The target was TsaE, a tRNA threonylcarbamoyladenosine biosynthesis protein from Eubacterium, and the sequence used may represent only one domain of it.

Target sequence: MQMIVTSDGPETTEIVGRAMGGLLAKCPATLLLIGDLGAGKTTLTKAIVAGMGLSDLVVSPTYTLVNTYGTEAQKAYHFDLYRLEDFDELLEIGFDEFVTEGVPVIIEWPQILGDYTFDRSATVTLEYTDHADERRITIETTDEQLAKGLECIG

Starting design, an 85-residue minibinder: EDVTVEATLSKNADGGYTLDVDVTHDGETQSYTFTFEKDENGNYRMSASEDAETFLLRDKRHFGLPDFIARFLRFLILLARRAAR

Structure prediction before any mutation:
């Protein structure tokens, strides 16, 4: 399944992010967030976290590797793998446990993960277009469980 | 077998929004348009193509923009599933 959403500016990008967050809150999955520096990955992540109903301050965890948002009743994890040199460092902090806990996970700069497999995931690619404020948001998954998870909304 | 959903979310000059959706399954495309206008109470009023309107009537309890976007994502997935059958 592939979904391409073209947003004509920052306000509509925020709406898309909030919709993704509302989905993740009810149907947890791992989002692999791809895009060039400055394309708006952290801004989209802020919208996603807000859409989950979480009010935490969202910043990329470049120094800490992972941030936790929310409470024990409703939480999400946010990774930034930009500075990671060795995948074994992730395993040392229990990465497998984070991504199998059954809560939403957002991963910026996921490329070092290589062939790592998730129970449920989607790749989200954020790209510029020919129009300065416009963004193309491509959501891709081969997981039938993600499609079934959308039936949880309601 | 392959399902592609292409959507464009645009802000209208009147302050509302337009969501244009194309669902392609096995080379056949179905198109839907949703227009959102804000009413006096701050809630969005939607007009849609016939198929989209029928789907949204199932879940009339959701108002406000965030709830509406969640319903649109669900709607897009359900349309893809229906087309796959």
């Amino acid at each position: 399944m592939q979904m391409i959403v073209t947003s004509d500016g920052p306000e509509t990008t925020e709406i898309v992010g909030r919709a993704m967050g509302g989905l993740l809150a009810k149907c947890p999955a791992t989002l692999l967030l791809i895009g060039d520096l400055g394309a708006g990955k952290t801004t989209l992540t802020k919208a996603i976290v807000a859409g989950m109903g979480l009010s935490d301050l969202v910043v990329s965890p470049t120094y800490t590797l992972v941030n936790t948002y929310g409470t024990e009743a409703q939480k999400a994890y946010h990774f930034d793998l930009y500075r990671l040199e060795d995948f074994d460092e992730l395993l040392e902090i229990g990465f497998d446990e984070f991504v199998t806990e059954g809560v939403p996970v957002i991963i910026e700069w996921p490329q070092i993960l290589g062939d790592y497999t998730f129970d449920r995931s989607a790749t989200v690619t954020l790209e510029y277009t020919d129009h300065a404020d416009e963004r193309r948001i491509t959501i891709e998954t081969t997981d039938e469980q993600l499609a079934k998870g959308l039936e949880c909304i309601g | 077998e392959d399902v592609t959903v292409e959507a464009t979310l645009s802000k209208n000059a009147d302050g509302g929004y337009t969501l244009d959706v194309d669902v392609t399954h096995d080379g056949e495309t179905q198109s839907y348009t949703f227009t959102f206008e804000k009413d006096e109470n701050g809630n969005y009023r939607m007009s849609a193509s016939e198929d989209a309107e029928t789907f949204l009537l199932r879940d009339k309890r959701h108002f406000g923009l965030p709830d509406f976007i969640a319903r649109f994502l669900r709607f897009l997935i359900l349309l893809a599933r229906r087309a796959a059958r």

The site comprised the target's N-terminal strand, the following helix and the C-terminal segment. The binder's first strand paired with the target strand through backbone hydrogen bonds, while its second helix lay against a largely nonpolar surface that included target M1, M3, I15, A19 and L150. All structures and binding outcomes described here were computed, and none was measured. Each candidate was made from, and compared with, the best design at that point (the parent), and all changes refer to binder residues.

## Candidate 1

The E6D/L73N variant was predicted to lose much of the parent's affinity. In the parent, binder E6 had rested against target I4, and L73, in the second helix, against target M3. The variant could not be placed reliably on the target. Asparagine is a poor partner for methionine and aspartate is less suited to a strand than glutamate, so either change could have contributed.

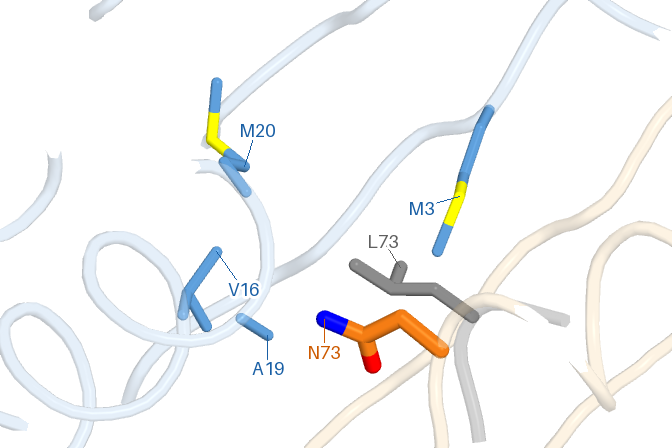
L73N laid onto the parent's pose near target M3, V16, A19 and M20, with the old side chain gray, the new one orange and target residues blue. Each close-up shows one of several predicted models, with close polar atoms joined by dashes; only those that persist from model to model count as bonds in the text.

## Candidate 2

V5G/A7T/A70V greatly weakened predicted binding. Binder V5 and A7 had made backbone bonds along the target strand, V5 had also touched target M3, and A70 had only grazed target A19. No dependable pose emerged. Glycine removes a nonpolar side chain and makes a strand more flexible, which may have loosened the pairing, although its effect was not isolated.

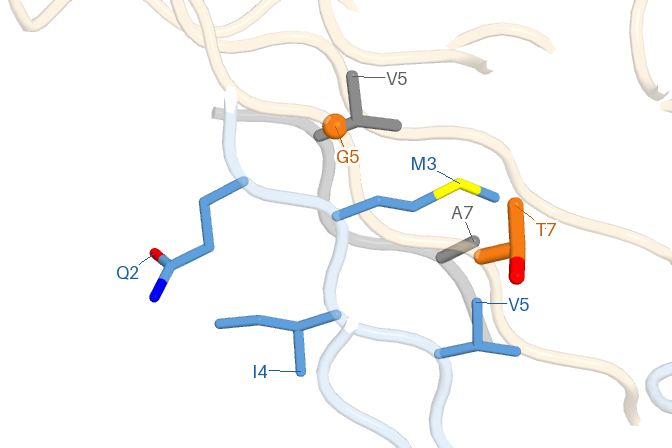
V5G and A7T laid onto the parent's pose beside target Q2, M3, I4 and V5.

## Candidate 3

Swapping in S10D/I77F left a weaker predicted binder. Binder S10 had lightly touched target D8 and T12, and aspartate there brought a like charge close to D8. Binder F77 met target M1, M3 and L146, whereas I77 had met M1 and L150. The pose shifted and binder A80 reached target M1. Charge repulsion or accommodation of the ring may have outweighed the new contacts.

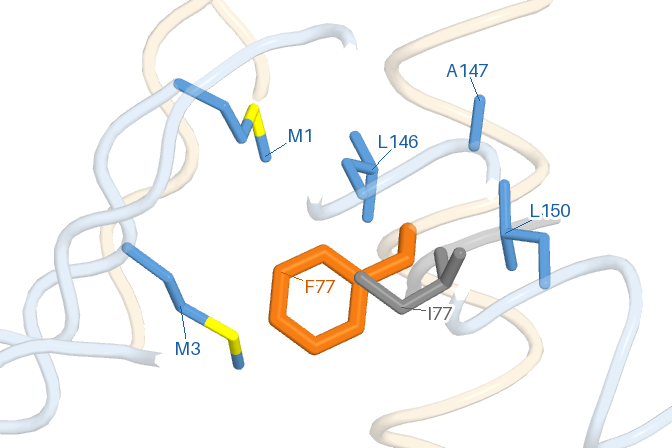
I77F with target M1, M3, L146, A147 and L150.

## Candidate 4

The binder with E6K/Y17E was a far weaker predicted hit than the parent. Binder E6 had contacted target I4, while Y17, on the second strand, had hydrogen-bonded to target E11 and covered T12 and I15. The variant's placement was uncertain. Glutamate at position 17 would remove that cover and put a negative charge near target E11, a plausible cost alongside the charge reversal at position 6.

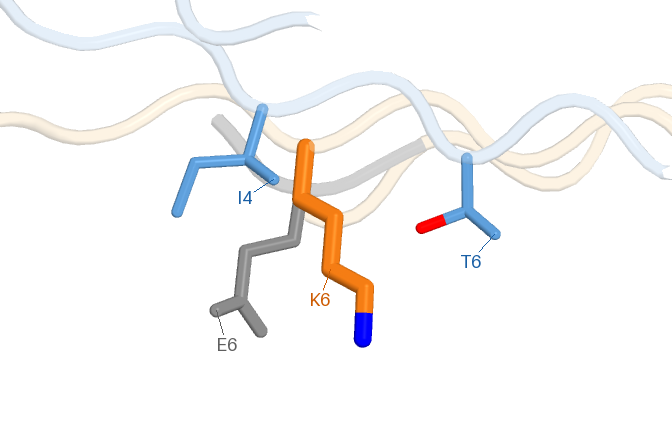
E6K laid onto the parent's pose next to target I4 and T6.

## Candidate 5

The V3I/E6A/I69Y variant was predicted to keep roughly the parent's affinity and was not carried forward. Binder I3 formed a backbone bond with target Q2, A6 retained only slight contact with target I4, and Y69 added target R18 to the I15 and A19 contacts of I69. In the shifted pose, binder F68 reached target I15, R74 bonded to the target G154 backbone, and L73 traded target M3 for M20. Gains and losses apparently balanced.

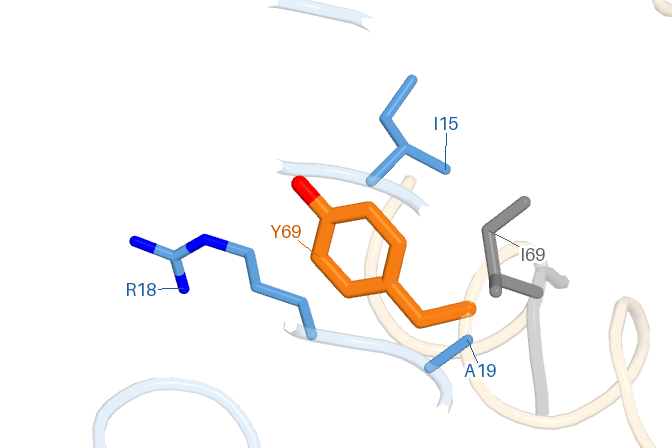
I69Y with target I15, R18 and A19.

## Candidate 6

A7F/Y17E/H62F sharply weakened predicted binding, and no reliable complex was obtained. Binder A7 had paired with the backbone of target I4 and T6, whereas loop residue H62 had made no consistent contact. A ring at position 7 may have crowded the paired strands, and Y17E again put an acid near target E11. The recurrence cast suspicion on Y17E without isolating it.

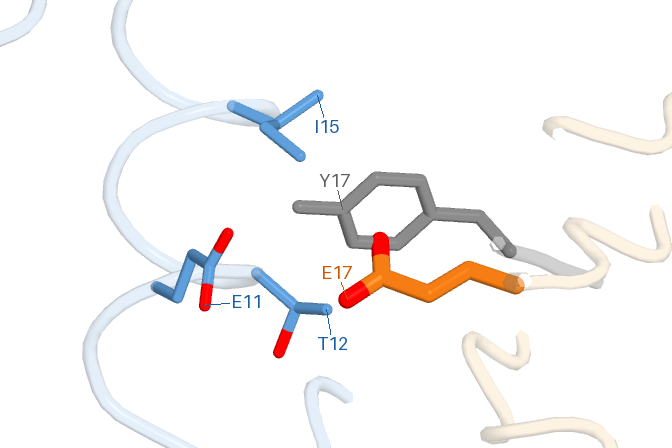
Y17E laid onto the parent's pose near target E11, T12 and I15.

## Candidate 7

Swapping in V5I/I77L left an about equally good predicted binder, and the parent was retained. Binder I5 kept the contact with target M3 and the backbone bond to I4, though not that to Q2. Binder L77 only brushed target L150, whereas I77 had lain against both M1 and L150. These conservative changes preserved nonpolar character, and the lost contacts seemed to matter little.

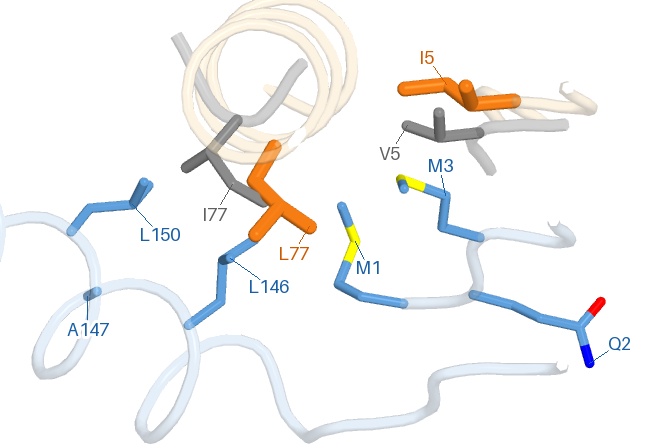
V5I and I77L with target M1, Q2, M3, L146, A147 and L150.

## Candidate 8

The binder with A7N/T8N/H62D was a much weaker predicted hit, with no well-defined pose. Binder A7 had been part of the strand pairing and T8 had leaned on target T6, while H62 had no stable partner. Asparagine generally favors strands less than threonine does, and adjacent asparagines may have destabilized this edge of the sheet.

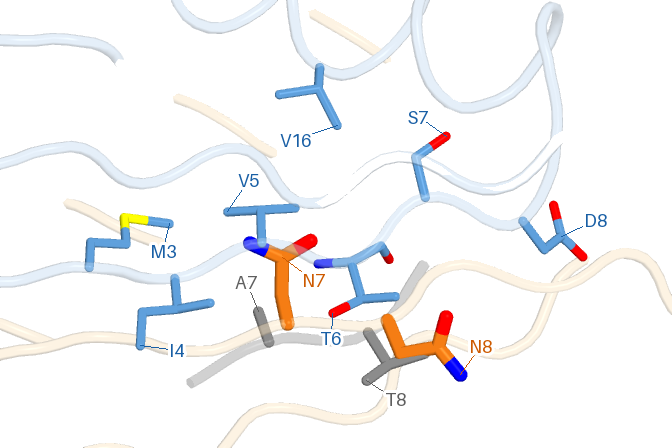
A7N and T8N laid onto the parent's pose along target M3 to D8 and near V16.

## Candidate 9

The K11I/L73P variant was predicted to lose affinity heavily and could not be positioned with confidence. Binder K11 had formed a salt bridge with target E11 and a backbone hydrogen bond to target D8, and L73 had contacted target M3. Isoleucine cannot form a salt bridge, and proline tends to break a helix, so both binding elements may have suffered.

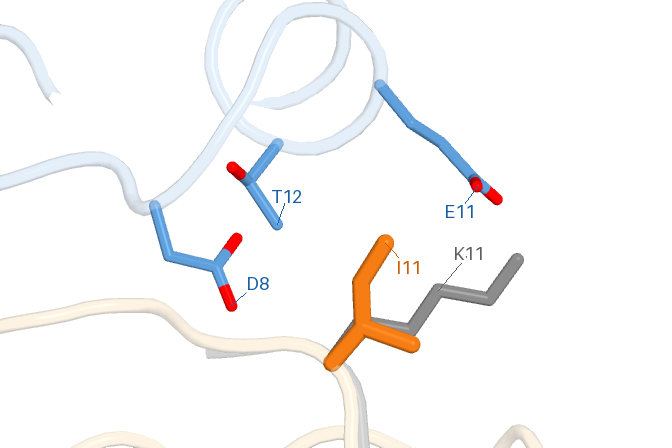
K11I with target D8, E11 and T12.

## Candidate 10

R61H/R74F left predicted binding essentially unchanged, and neither change was kept. Binder position 61, in a loop, had no persistent target contact with either residue. Binder R74 had touched target I153 and hydrogen-bonded to its backbone, whereas F74 made no lasting contact. That interaction near the target's C-terminus therefore appeared dispensable.

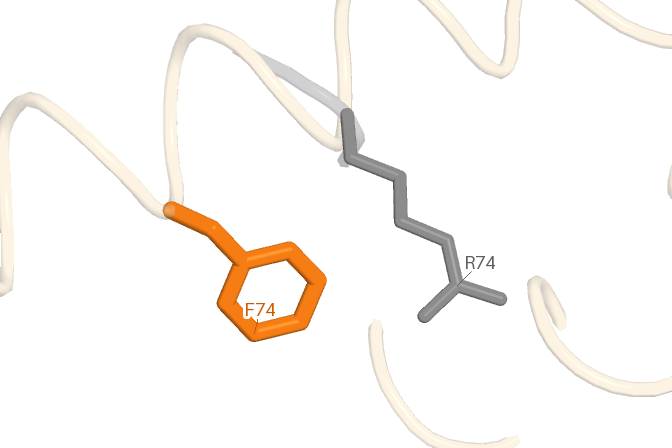
R74F with the parent laid onto the new pose, where no target residue was close enough to be drawn.

## Candidate 11

Swapping in V3F/L9Q left a far weaker predicted binder that lacked a trustworthy pose. Binder V3 had only skimmed target M1 and Q2. Binder L9, however, had bonded to the backbone of target T6 and D8 while its side chain nestled against T12 and I15. Glutamine could keep the backbone bonds but would suit this partly nonpolar patch less well, making it the likelier cause.

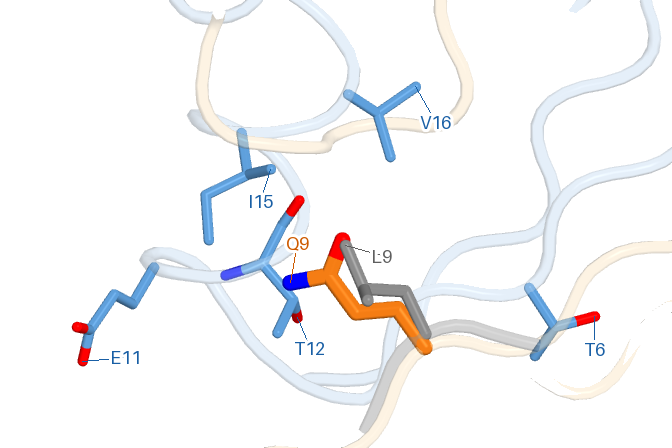
L9Q laid onto the parent's pose near target T6, E11, T12, I15 and V16.

## Candidate 12

The binder with L9Q/L76A/R81S was a far weaker predicted hit, and its position on the target was unresolved. Besides replacing the leucine against target T12 and I15, the changes shortened binder L76, which had contacted target M3, and removed the salt bridge between binder R81 and target E151. The result was consistent with a preference for leucine at position 9, but the helix changes could also have explained it.

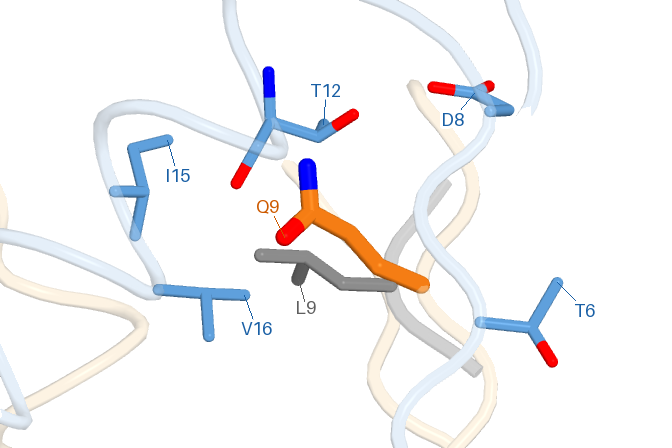
L9Q laid onto the parent's pose near target T6, D8, T12, I15 and V16.

## Candidate 13

The T4Y/Y17L variant was predicted to retain about the parent's affinity and was not adopted. Binder Y4 lay against target I4, whereas T4 had merely grazed Q2. Binder L17 kept the target I15 contact but lost T12 and the hydrogen bond to E11. Binder F68, F75 and L76 gained contacts with target L146, L23 and I15, respectively. Nonpolar cover at position 17 may thus have mattered more than the hydrogen bond, although the new contacts could have compensated.

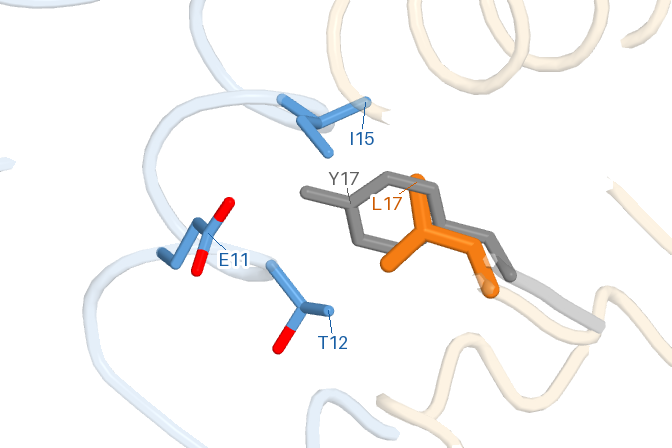
Y17L with target E11, T12 and I15.

## Candidate 14

P66V/I69Q/F75Q greatly strengthened predicted binding, and this candidate became the parent. Binder P66 and F75 had lacked consistent contacts, but V66 now touched target A147 and Q75 touched target A19. Position 69 moved from target I15 and A19 to M1 and M3, where glutamine hydrogen-bonded to the Q2 backbone. Binder D67 gained a backbone bond with target A147 and contacts with K148 and G149.

These new partners suggested that the second helix had been reseated. Removing proline may have freed the preceding loop, and glutamine offered a hydrogen bond that isoleucine could not, but no single change could be credited.

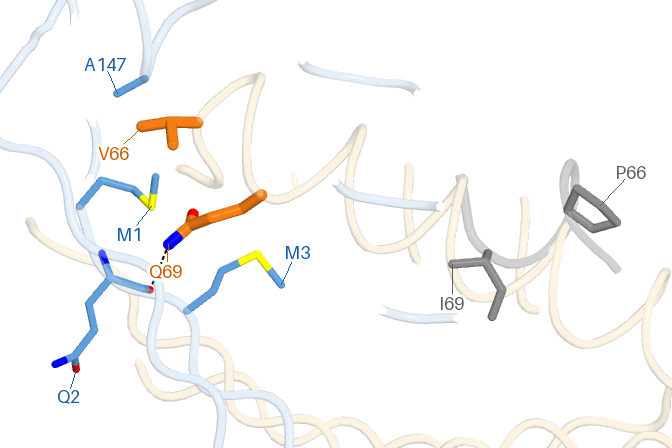
I69Q and P66V with target M1, Q2, M3 and A147, the parent laid onto the new pose.

## Candidate 15

Swapping in D2E/L79Q gave a stronger predicted binder, which became the parent. Binder E2 made marginal contact with target M1, where D2 had made none consistently, and Q79 kept the contacts of L79 with target R18 and A19. Binder R71 gained target C27 and a hydrogen bond to the G154 backbone, and Q75 gained target G22. The contacts of binder T8 with target T6 and binder F68 with target M3 were lost. Glutamine may suit the polar surroundings of R18, but the changed residues' own contacts did not clearly explain the gain.

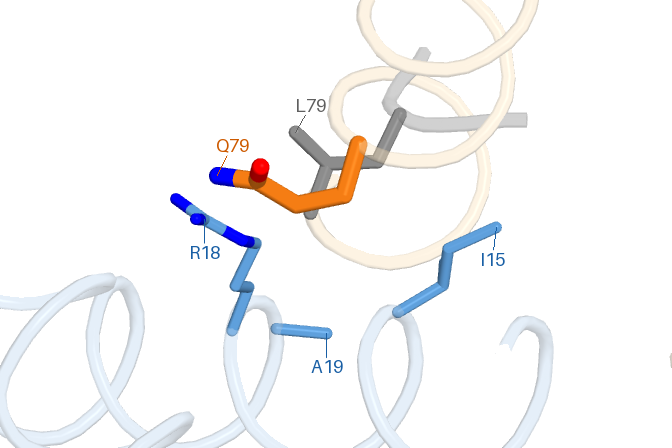
L79Q with target I15, R18 and A19.

## Candidate 16

The binder with Q30K/I77V/Q79F was a much weaker predicted hit than this parent and had no credible pose. Neither binder Q30, on the third strand, nor I77 had been in regular contact with the target, whereas Q79 had lain against target R18 and A19. Since both leucine and glutamine had been accommodated there, the bulk of the ring was a more plausible problem than its nonpolarity. Effects of the other changes on the fold could not be excluded.

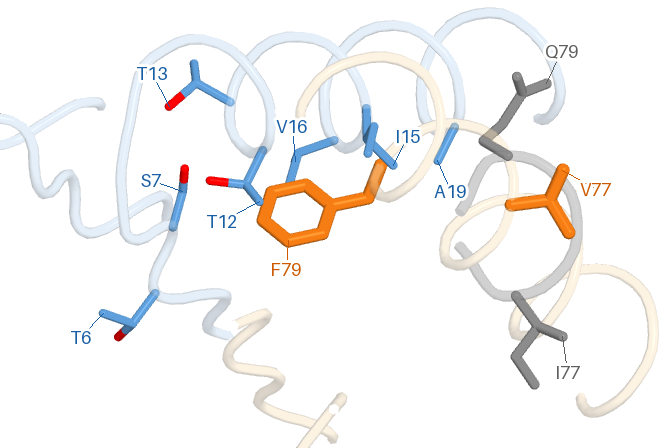
Q79F and I77V laid onto the parent's pose near target T6, S7, T12, T13, I15, V16 and A19.

## Candidate 17

The V3T/F68L/L73F variant was predicted to lose a great deal of affinity. Binder F68 had sat among target M1, L23, I139, L146 and A147, with a backbone bond to A147. Binder L73 had contacted target M3, and V3 had brushed target Q2. None of the replacements held a consistent contact, and binder V5 also lost target M3. Leucine may have underfilled the pocket at position 68, or phenylalanine may have crowded position 73.

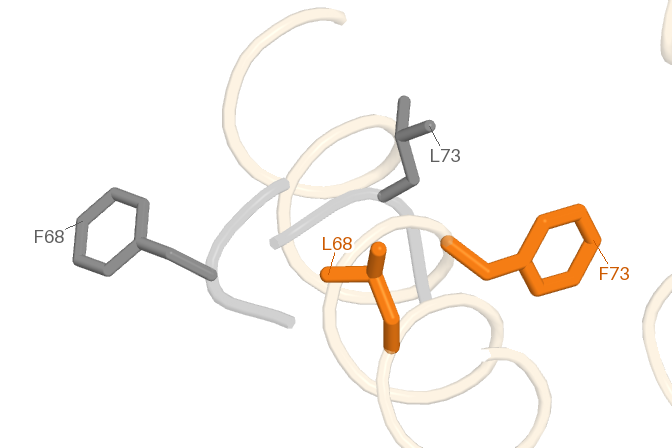
F68L and L73F with the parent laid onto the new pose, where no target residue was close enough to be drawn.

## Final design and preferences of the site

The best design was candidate 15, which carried D2E/P66V/I69Q/F75Q/L79Q. It had a confidently modelled interface and was predicted to bind far better than the starting design.

Final sequence: EEVTVEATLSKNADGGYTLDVDVTHDGETQSYTFTFEKDENGNYRMSASEDAETFLLRDKRHFGLVDFQARFLRQLILQARRAAR

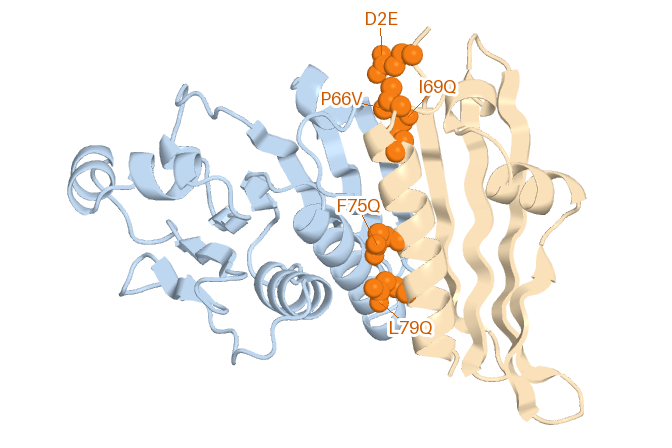
The whole final complex, with the target pale blue, the binder pale orange and side chains that differ from the start shown as orange spheres.

The predictions favored an intact binder strand paired with target I4, T6 and D8. Its side chains were valine or isoleucine at position 5 against target M3, a small alanine at 7, leucine at 9 against target T12 and I15, and lysine at 11 opposite target E11. Tyrosine or leucine at binder position 17 covered target I15.

On the second helix, the favored arrangement placed binder F68 and F72 in the nonpolar surface around target L23 and I139, with F72 also reaching target M3, V5, A19 and M20. Binder L73 met target M3, and L76 met target V16 and A19. Around this core, binder V66 and D67 engaged target A147, Q69 and R71 hydrogen-bonded to the target backbone, and Q75 and Q79 lay along the target helix near A19.

The predictions argued against glycine or asparagine in the pairing strand, larger residues at position 7, glutamine at 9, and acids at 10 or 17 near target D8 and E11. They also disfavored replacing binder K11, F68 or L73, or placing a ring at 79. Because every candidate combined several changes, these preferences for individual positions remained inferences.